# Design review: a minibinder against a Sphingobacterium prolyl oligopeptidase family protein

The target was a prolyl oligopeptidase family protein from Sphingobacterium.

Target sequence: MGGYGTYIAALDHPEKIAAIVPLCGGVNDSDTSRICVLKDIPILTYHGTADKDISIQETERIAKALKRCRGNIIFNRLKDEGHGIQYLYETNPEIYQWLLKQQKSR

Starting binder sequence: SEEEREEELELILERLEEAQASGEGVVEVRTPNGNEVEIPAPDPDEPDPERRRAKLRRTAELYLAANQ

A model of the two together, with the target as the first chain:
Amino acid sequence: MGGYGTYIAALDHPEKIAAIVPLCGGVNDSDTSRICVLKDIPILTYHGTADKDISIQETERIAKALKRCRGNIIFNRLKDEGHGIQYLYETNPEIYQWLLKQQKSR
Amino acid sequence: SEEEREEELELILERLEEAQASGEGVVEVRTPNGNEVEIPAPDPDEPDPERRRAKLRRTAELYLAANQ
Repeated sequence: MGGYGTYIAALDHPEKIAAIVPLCGGVNDSDTSRICVLKDIPILTYHGTADKDISIQETERIAKALKRCRGNIIFNRLKDEGHGIQYLYETNPEIYQWLLKQQKSR
Repeated sequence: SEEEREEELELILERLEEAQASGEGVVEVRTPNGNEVEIPAPDPDEPDPERRRAKLRRTAELYLAANQ
């Protein structure tokens, strides 16, 4: 369910995904090598700087890799937040409206 | 207010255009609560300047939605 699942779903089915919003996510090393599959998928990600379950360095690595292939990742470093940021899906309904809008632009 | 959001959108868009033109590729924004947001402005593969601006505007809009 968490941020790993979001990246995996997009990597496995990029043609079905208009955009993703991973929270406190990451990918394993083999998926990092194929991350540019996502270069045309808008990514809005959030990661707490104090996350002890999944280090923010996992998202740092993804963002760096996507930058090299002109990817579209907006990376929010949440100061002093830990792993429990799922509330963001509920507090920003405009994100869902934006996601629906992305389905038309393929 | 909506006017303040529109002004902020235009400021972010201008920064994204400058970062794209200079080749920096990103804009970093520090929010008042100390969060840090990295916004992409990659080199364009689009020759039409209006379409390039429209792509950057959509990026700025997503940023503002996420960081109201």

All structures and effects on binding below are a model's predictions, presumably reasonable but never measured.

## 1. Glu36Ala + Leu62Glu

The binder bearing Glu36Ala + Leu62Glu was predicted to fall far short of its parent, the starting design. In the parent, Glu36 on the binder's second strand paired its backbone with target Arg77, while Leu62 on the second helix nestled against target Leu44, Ile74 and Trp98. The mutant could not be placed reliably. Alanine can still form backbone hydrogen bonds, so the charge on a hydrophobic patch seemed the likelier problem, though neither mutation was tested alone.

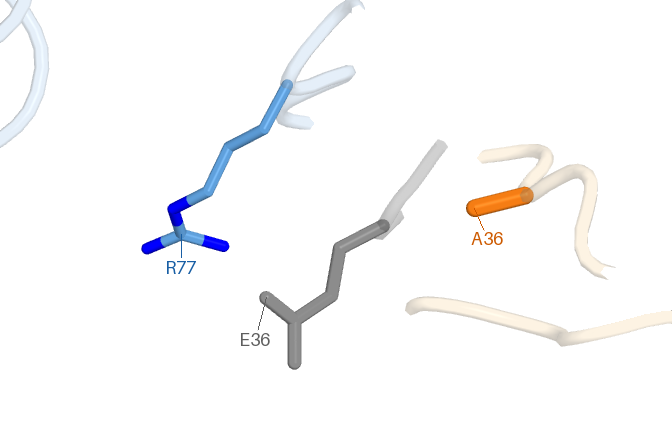
Glu36Ala overlaid on the parent's pose near target Arg77, with the old side chain gray, the new one orange and the target blue. Throughout, dashed lines are the polar contacts of just the one model drawn; the text follows the consensus of the predictions, so the two can differ.

## 2. Leu62Ile + Ala66Gln

Following Leu62Ile + Ala66Gln, predicted binding was greatly reduced. Binder Leu62 had covered the hydrophobic patch, and Ala66, a turn further along, had touched target Leu44 and Tyr46 and hydrogen-bonded through its backbone to target Asn92. No dependable complex emerged. Either branching near the backbone at 62 or a longer polar side chain at 66 may have spoiled the fit.

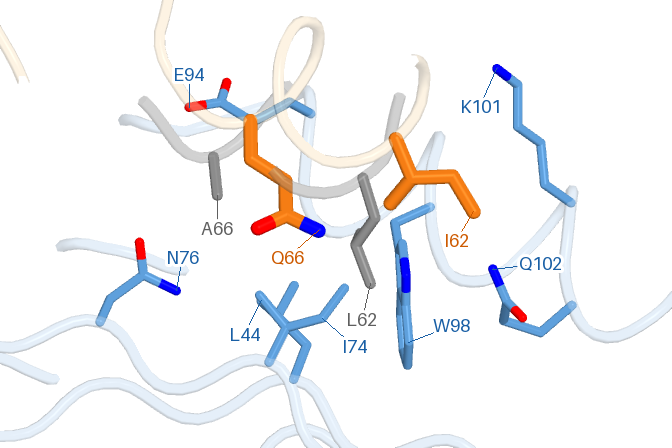
Leu62Ile + Ala66Gln among target residues including Leu44, Ile74 and Trp98.

## 3. Glu36Leu + Tyr63Phe

Glu36Leu + Tyr63Phe amounted to a large downgrade in predicted binding. Binder Glu36 had paired with target Arg77, whereas binder Tyr63 had only grazed target Ile74. The mutations removed a charge and a hydroxyl, and the binder's position became uncertain. The parent's contacts did not explain so large a loss.

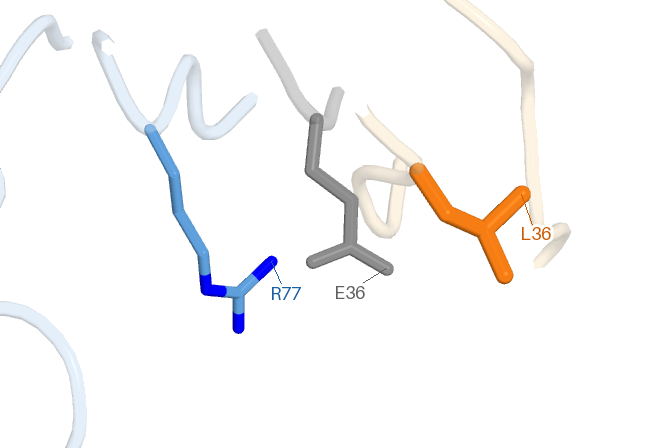
Glu36Leu overlaid on the parent's pose beside target Arg77.

## 4. Ala65Ile

The model indicated that Ala65Ile strengthened the interface. Ala65, near the end of the binder's second helix, had scarcely reached target Asn92 and Glu94. Isoleucine lay against target Gln97, Trp98 and Lys101, suggesting that its larger nonpolar side chain covered unused surface. Binder Arg58 also gained a hydrogen bond to the backbone of target Lys101, and binder Leu62 and Ala66 met target Gln102 and Trp98, respectively. This mutant became the parent.

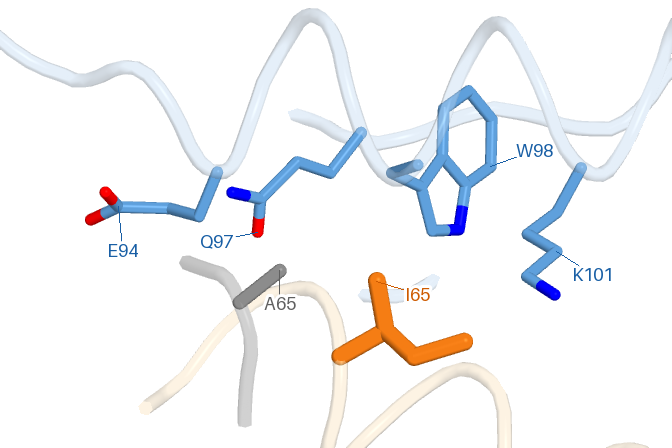
Ala65Ile with target Glu94, Gln97, Trp98 and Lys101.

## 5. Pro42Ala

The binder was changed by Pro42Ala, and predicted binding was impaired. Pro42, in a binder loop, had rested on target Arg70, but alanine made no lasting contact. Binder Pro44 took up packing against that arginine, while binder Asp43 lost its backbone hydrogen bond to it. The proline ring probably supplied both contact surface and loop stiffness.

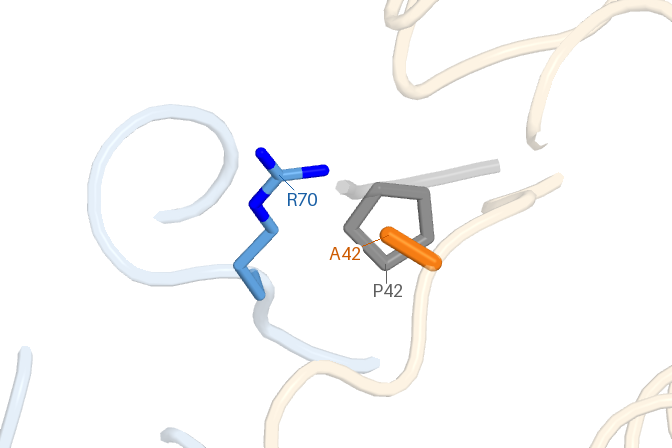
Pro42Ala beside target Arg70.

## 6. Glu38Val

The binder bearing Glu38Val greatly underperformed the parent in the prediction. Glu38, on the binder's second strand, had paired its backbone with target Phe75 and formed a salt bridge with target Arg77, although it also lay near the like charge of target Glu60. The mutant had no convincing placement. Valine generally suits strands, so the missing salt bridge was a plausible cause.

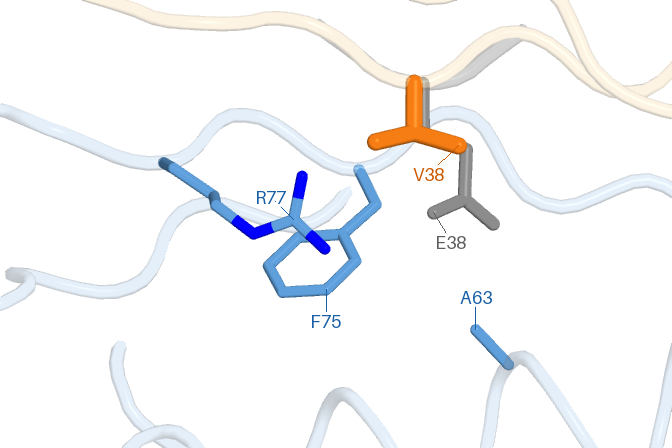
Glu38Val with target Ala63, Phe75 and Arg77.

## 7. Asn35Gln + Ala66Ile

Following Asn35Gln + Ala66Ile, modelled binding dropped sharply. Asn35, on the binder's second strand, had touched target Leu78 and hydrogen-bonded to the backbone of target Lys79. Binder Ala66 had sat against target Leu44 and Trp98. The model could not settle on a complex. Glutamine may have overshot the hydrogen bond, or isoleucine may have crowded the helix contact.

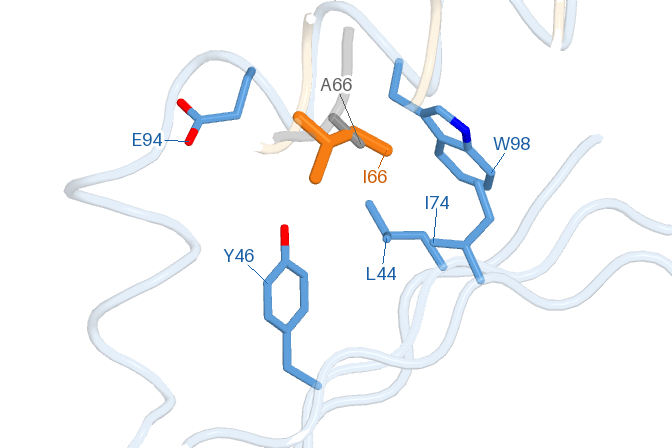
Ala66Ile with target Leu44, Tyr46, Ile74, Glu94 and Trp98.

## 8. Asn35Ile + Ala66Val

Asn35Ile + Ala66Val was a major downgrade to computed binding. Isoleucine lacked the amide that had linked binder Asn35 to target Lys79, and valine put a branched side chain, less suited to helices, where alanine had met target Leu44 and Trp98. Either could explain why no trustworthy binding position was found.

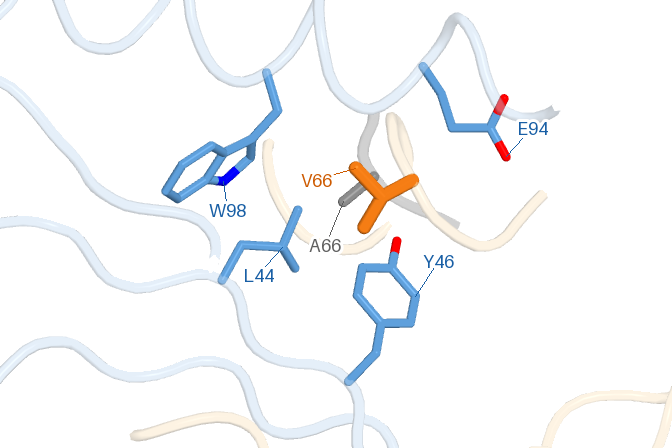
Ala66Val with target Leu44, Tyr46, Glu94 and Trp98.

## 9. Tyr63Ile

According to the model, Tyr63Ile severely weakened the interface. Binder Tyr63 had only brushed target Ile74, yet the mutant could not be docked with confidence. That slight contact did not account for the result. The aromatic ring may instead have supported the binder's own fold.

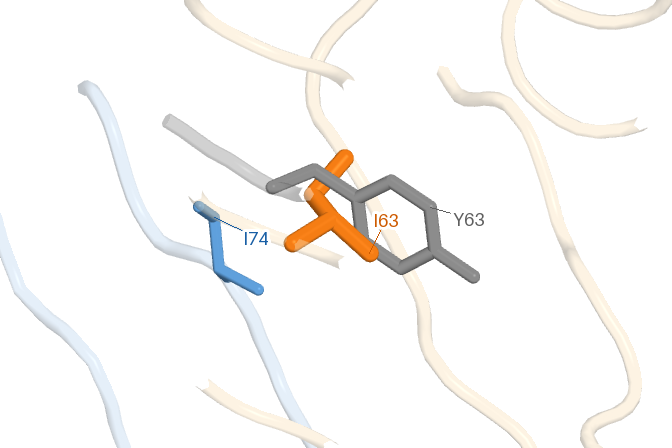
Tyr63Ile beside target Ile74.

## 10. Ala66Phe

The binder was changed by Ala66Phe, and a large loss of predicted binding followed. Phenylalanine kept alanine's contacts with target Leu44 and Trp98 and added target Glu94 and Ile74, the latter now also reached by binder Leu62. However, binder Arg58, Leu62 and Ile65 lost their respective contacts with target Lys101, Gln102 and Gln97. The ring probably made room for itself by shifting the helix, at its neighbours' expense.

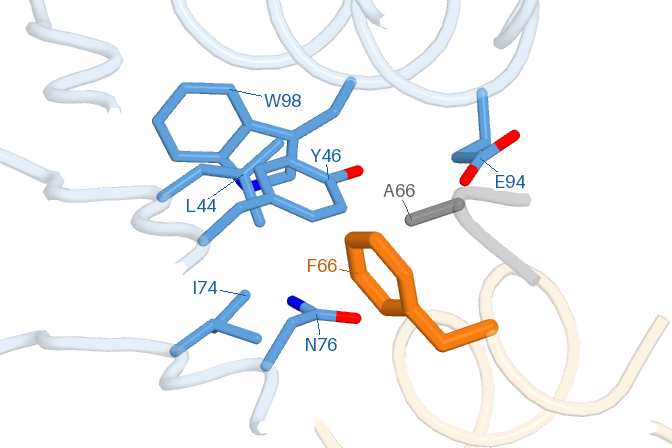
Ala66Phe, with the parent overlaid on the mutant's pose, among target residues including Leu44, Ile74, Glu94 and Trp98.

## 11. Asn35Glu + Glu36Lys

The binder bearing Asn35Glu + Glu36Lys was predicted to perform far below the parent. Binder Asn35 had engaged target Leu78 and Lys79, and binder Glu36 had both paired with and leaned on target Arg77. The mutant's placement was unresolved. Glutamate cannot donate a hydrogen bond as asparagine's amide does, and lysine could have repelled the arginine, but these possibilities were not separated.

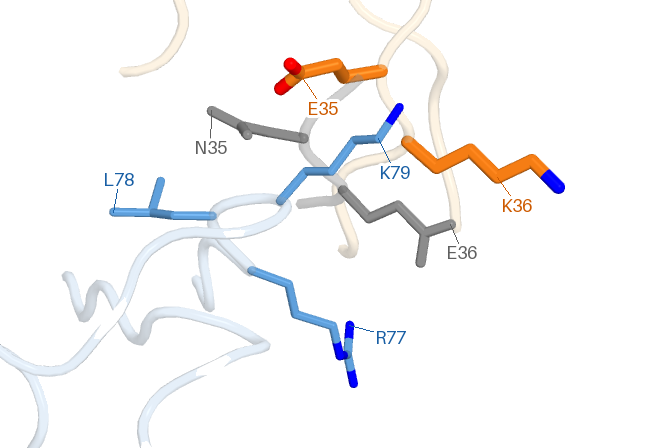
Asn35Glu + Glu36Lys overlaid on the parent's pose, with target Arg77, Leu78 and Lys79.

## 12. Glu28Trp + Glu36Leu

Following Glu28Trp + Glu36Leu, expected binding was much reduced. Glu28, on the binder's first strand, had formed a salt bridge with target Arg77, which binder Glu36 also contacted. No reliable arrangement was found for the mutant. Trading both acids for hydrophobic residues plausibly left the arginine's charge poorly matched, though the share of each mutation was unknown.

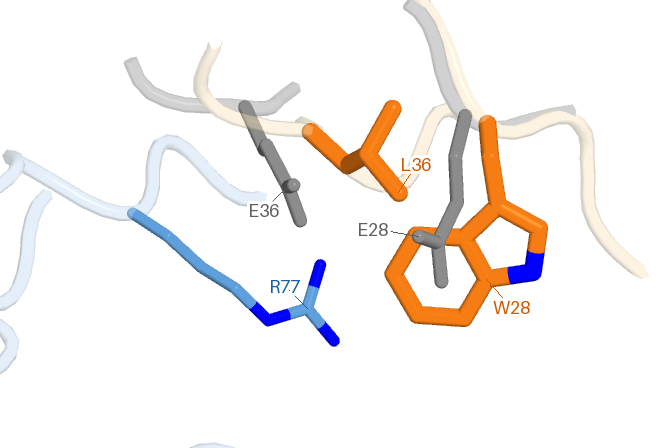
Glu28Trp + Glu36Leu overlaid on the parent's pose near target Arg77.

## 13. Ala66Leu

Ala66Leu represented a steep downgrade in modelled binding. Where alanine had fitted against target Leu44 and Trp98, leucine left the binder without a well-defined position. Because leucine is nonpolar and favors helices, size was the likeliest explanation, consistent with every other replacement tried here.

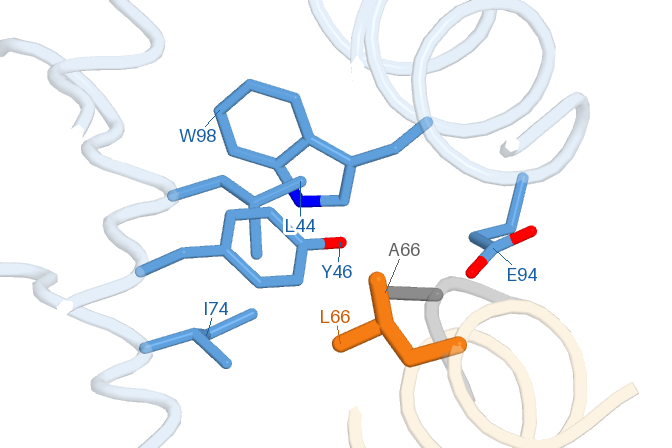
Ala66Leu with target Leu44, Tyr46, Ile74, Glu94 and Trp98.

## 14. Ile65His

The model suggested that Ile65His weakened the interface. Binder Ile65 had covered target Gln97, Trp98 and Lys101. Histidine touched target Glu94 and Gln97 and hydrogen-bonded to the latter, but left the tryptophan and lysine. The contacts that binder Arg58, Leu62 and Ala66 had gained in mutant 4 also disappeared. A new polar bond apparently did not make up for the nonpolar packing.

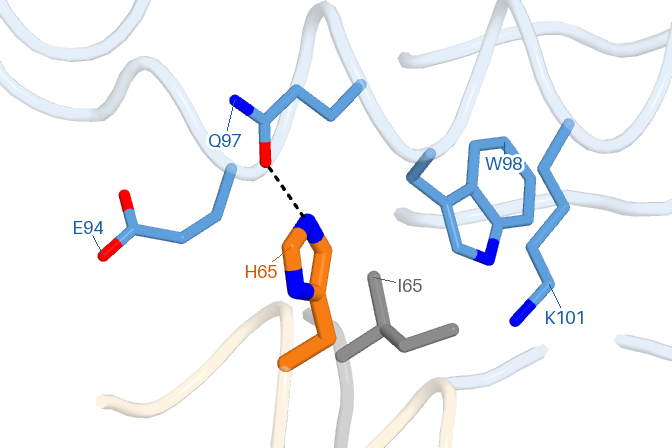
Ile65His with target Glu94, Gln97, Trp98 and Lys101.

## 15. Ile12Val + Ile39Leu

The binder was changed by Ile12Val + Ile39Leu, and predicted binding was greatly enhanced. Position 12, in the binder's first helix, made no persistent target contact before or after. On the second strand, Leu39 reached target Ile74, whereas Ile39 had made no stable contact.

Binder Thr59 also gained contact with target Ile74, binder Leu62 met target Leu44, and binder Asp45 formed a salt bridge with target Arg70. In exchange, binder Asp43, Arg58 and Leu62 gave up contacts with target Arg70, Lys101 and Gln102, respectively. Better seating on the hydrophobic patch was a plausible explanation, but neither mutation could be credited alone. Both were carried into the new parent.

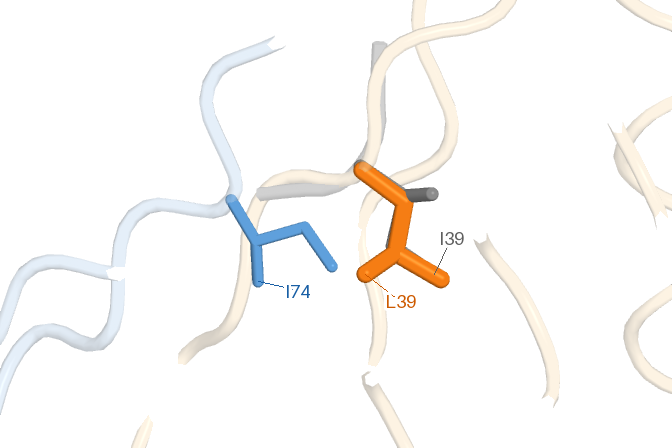
Ile39Leu beside target Ile74.

## 16. Glu38Ile

The binder bearing Glu38Ile trailed the parent by a wide margin in the prediction. Isoleucine kept the backbone pairing with target Phe75 and added packing against it, but lost the salt bridge to target Arg77. Binder Glu36 bridged to that arginine instead, and binder Glu24 and Asp43 gained backbone hydrogen bonds to target Lys67 and Arg70, respectively. Meanwhile, binder Pro40 and Thr59 came away from target Ile74, and binder Asp45 lost its salt bridge. As with valine, a nonpolar side chain seemed unable to replace this acid.

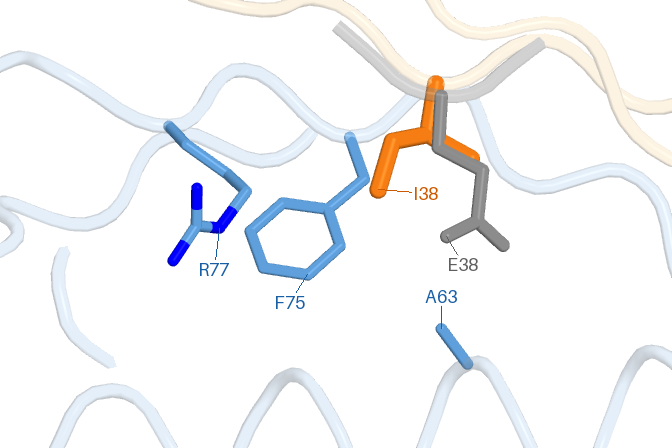
Glu38Ile with target Ala63, Phe75 and Arg77.

## The resulting design and what the target wants

The best design was mutant 15, which carried Ile12Val + Ile39Leu + Ala65Ile. It was predicted to bind far better than the start, with a confidently modelled interface.

Final sequence: SEEEREEELELVLERLEEAQASGEGVVEVRTPNGNEVELPAPDPDEPDPERRRAKLRRTAELYLIANQ

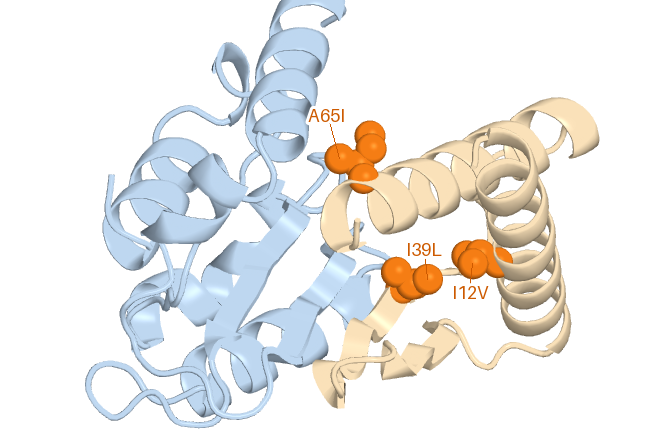
The final complex, with the target pale blue, the binder pale orange and side chains that differ from the start as orange spheres.

The predictions favored a binder strand paired through the backbones of positions 36 and 38 with target Arg77 and Phe75. Glutamate at 38, bridging to the arginine, did far better than valine or isoleucine. Binder Asn35 and Glu36 also looked worth keeping, although they were only changed in double mutants.

They also favored nonpolar cover over target Leu44, Ile74 and Trp98, supplied by binder Leu39, Pro40, Thr59, Leu62, Ile65 and Ala66. Adjacent binder positions had different needs: 65 preferred isoleucine to alanine or histidine, while 66 did best as a small alanine. Binder Pro42 was preferred against target Arg70, and binder Tyr63 mattered despite little direct contact.

On these predictions, the mutations to avoid are those that add bulk at binder position 66, remove the rings at 42 or 63, or strip the acid from 38. Less certainly, so are those that put a charge on the hydrophobic patch or remove the other acids around target Arg77.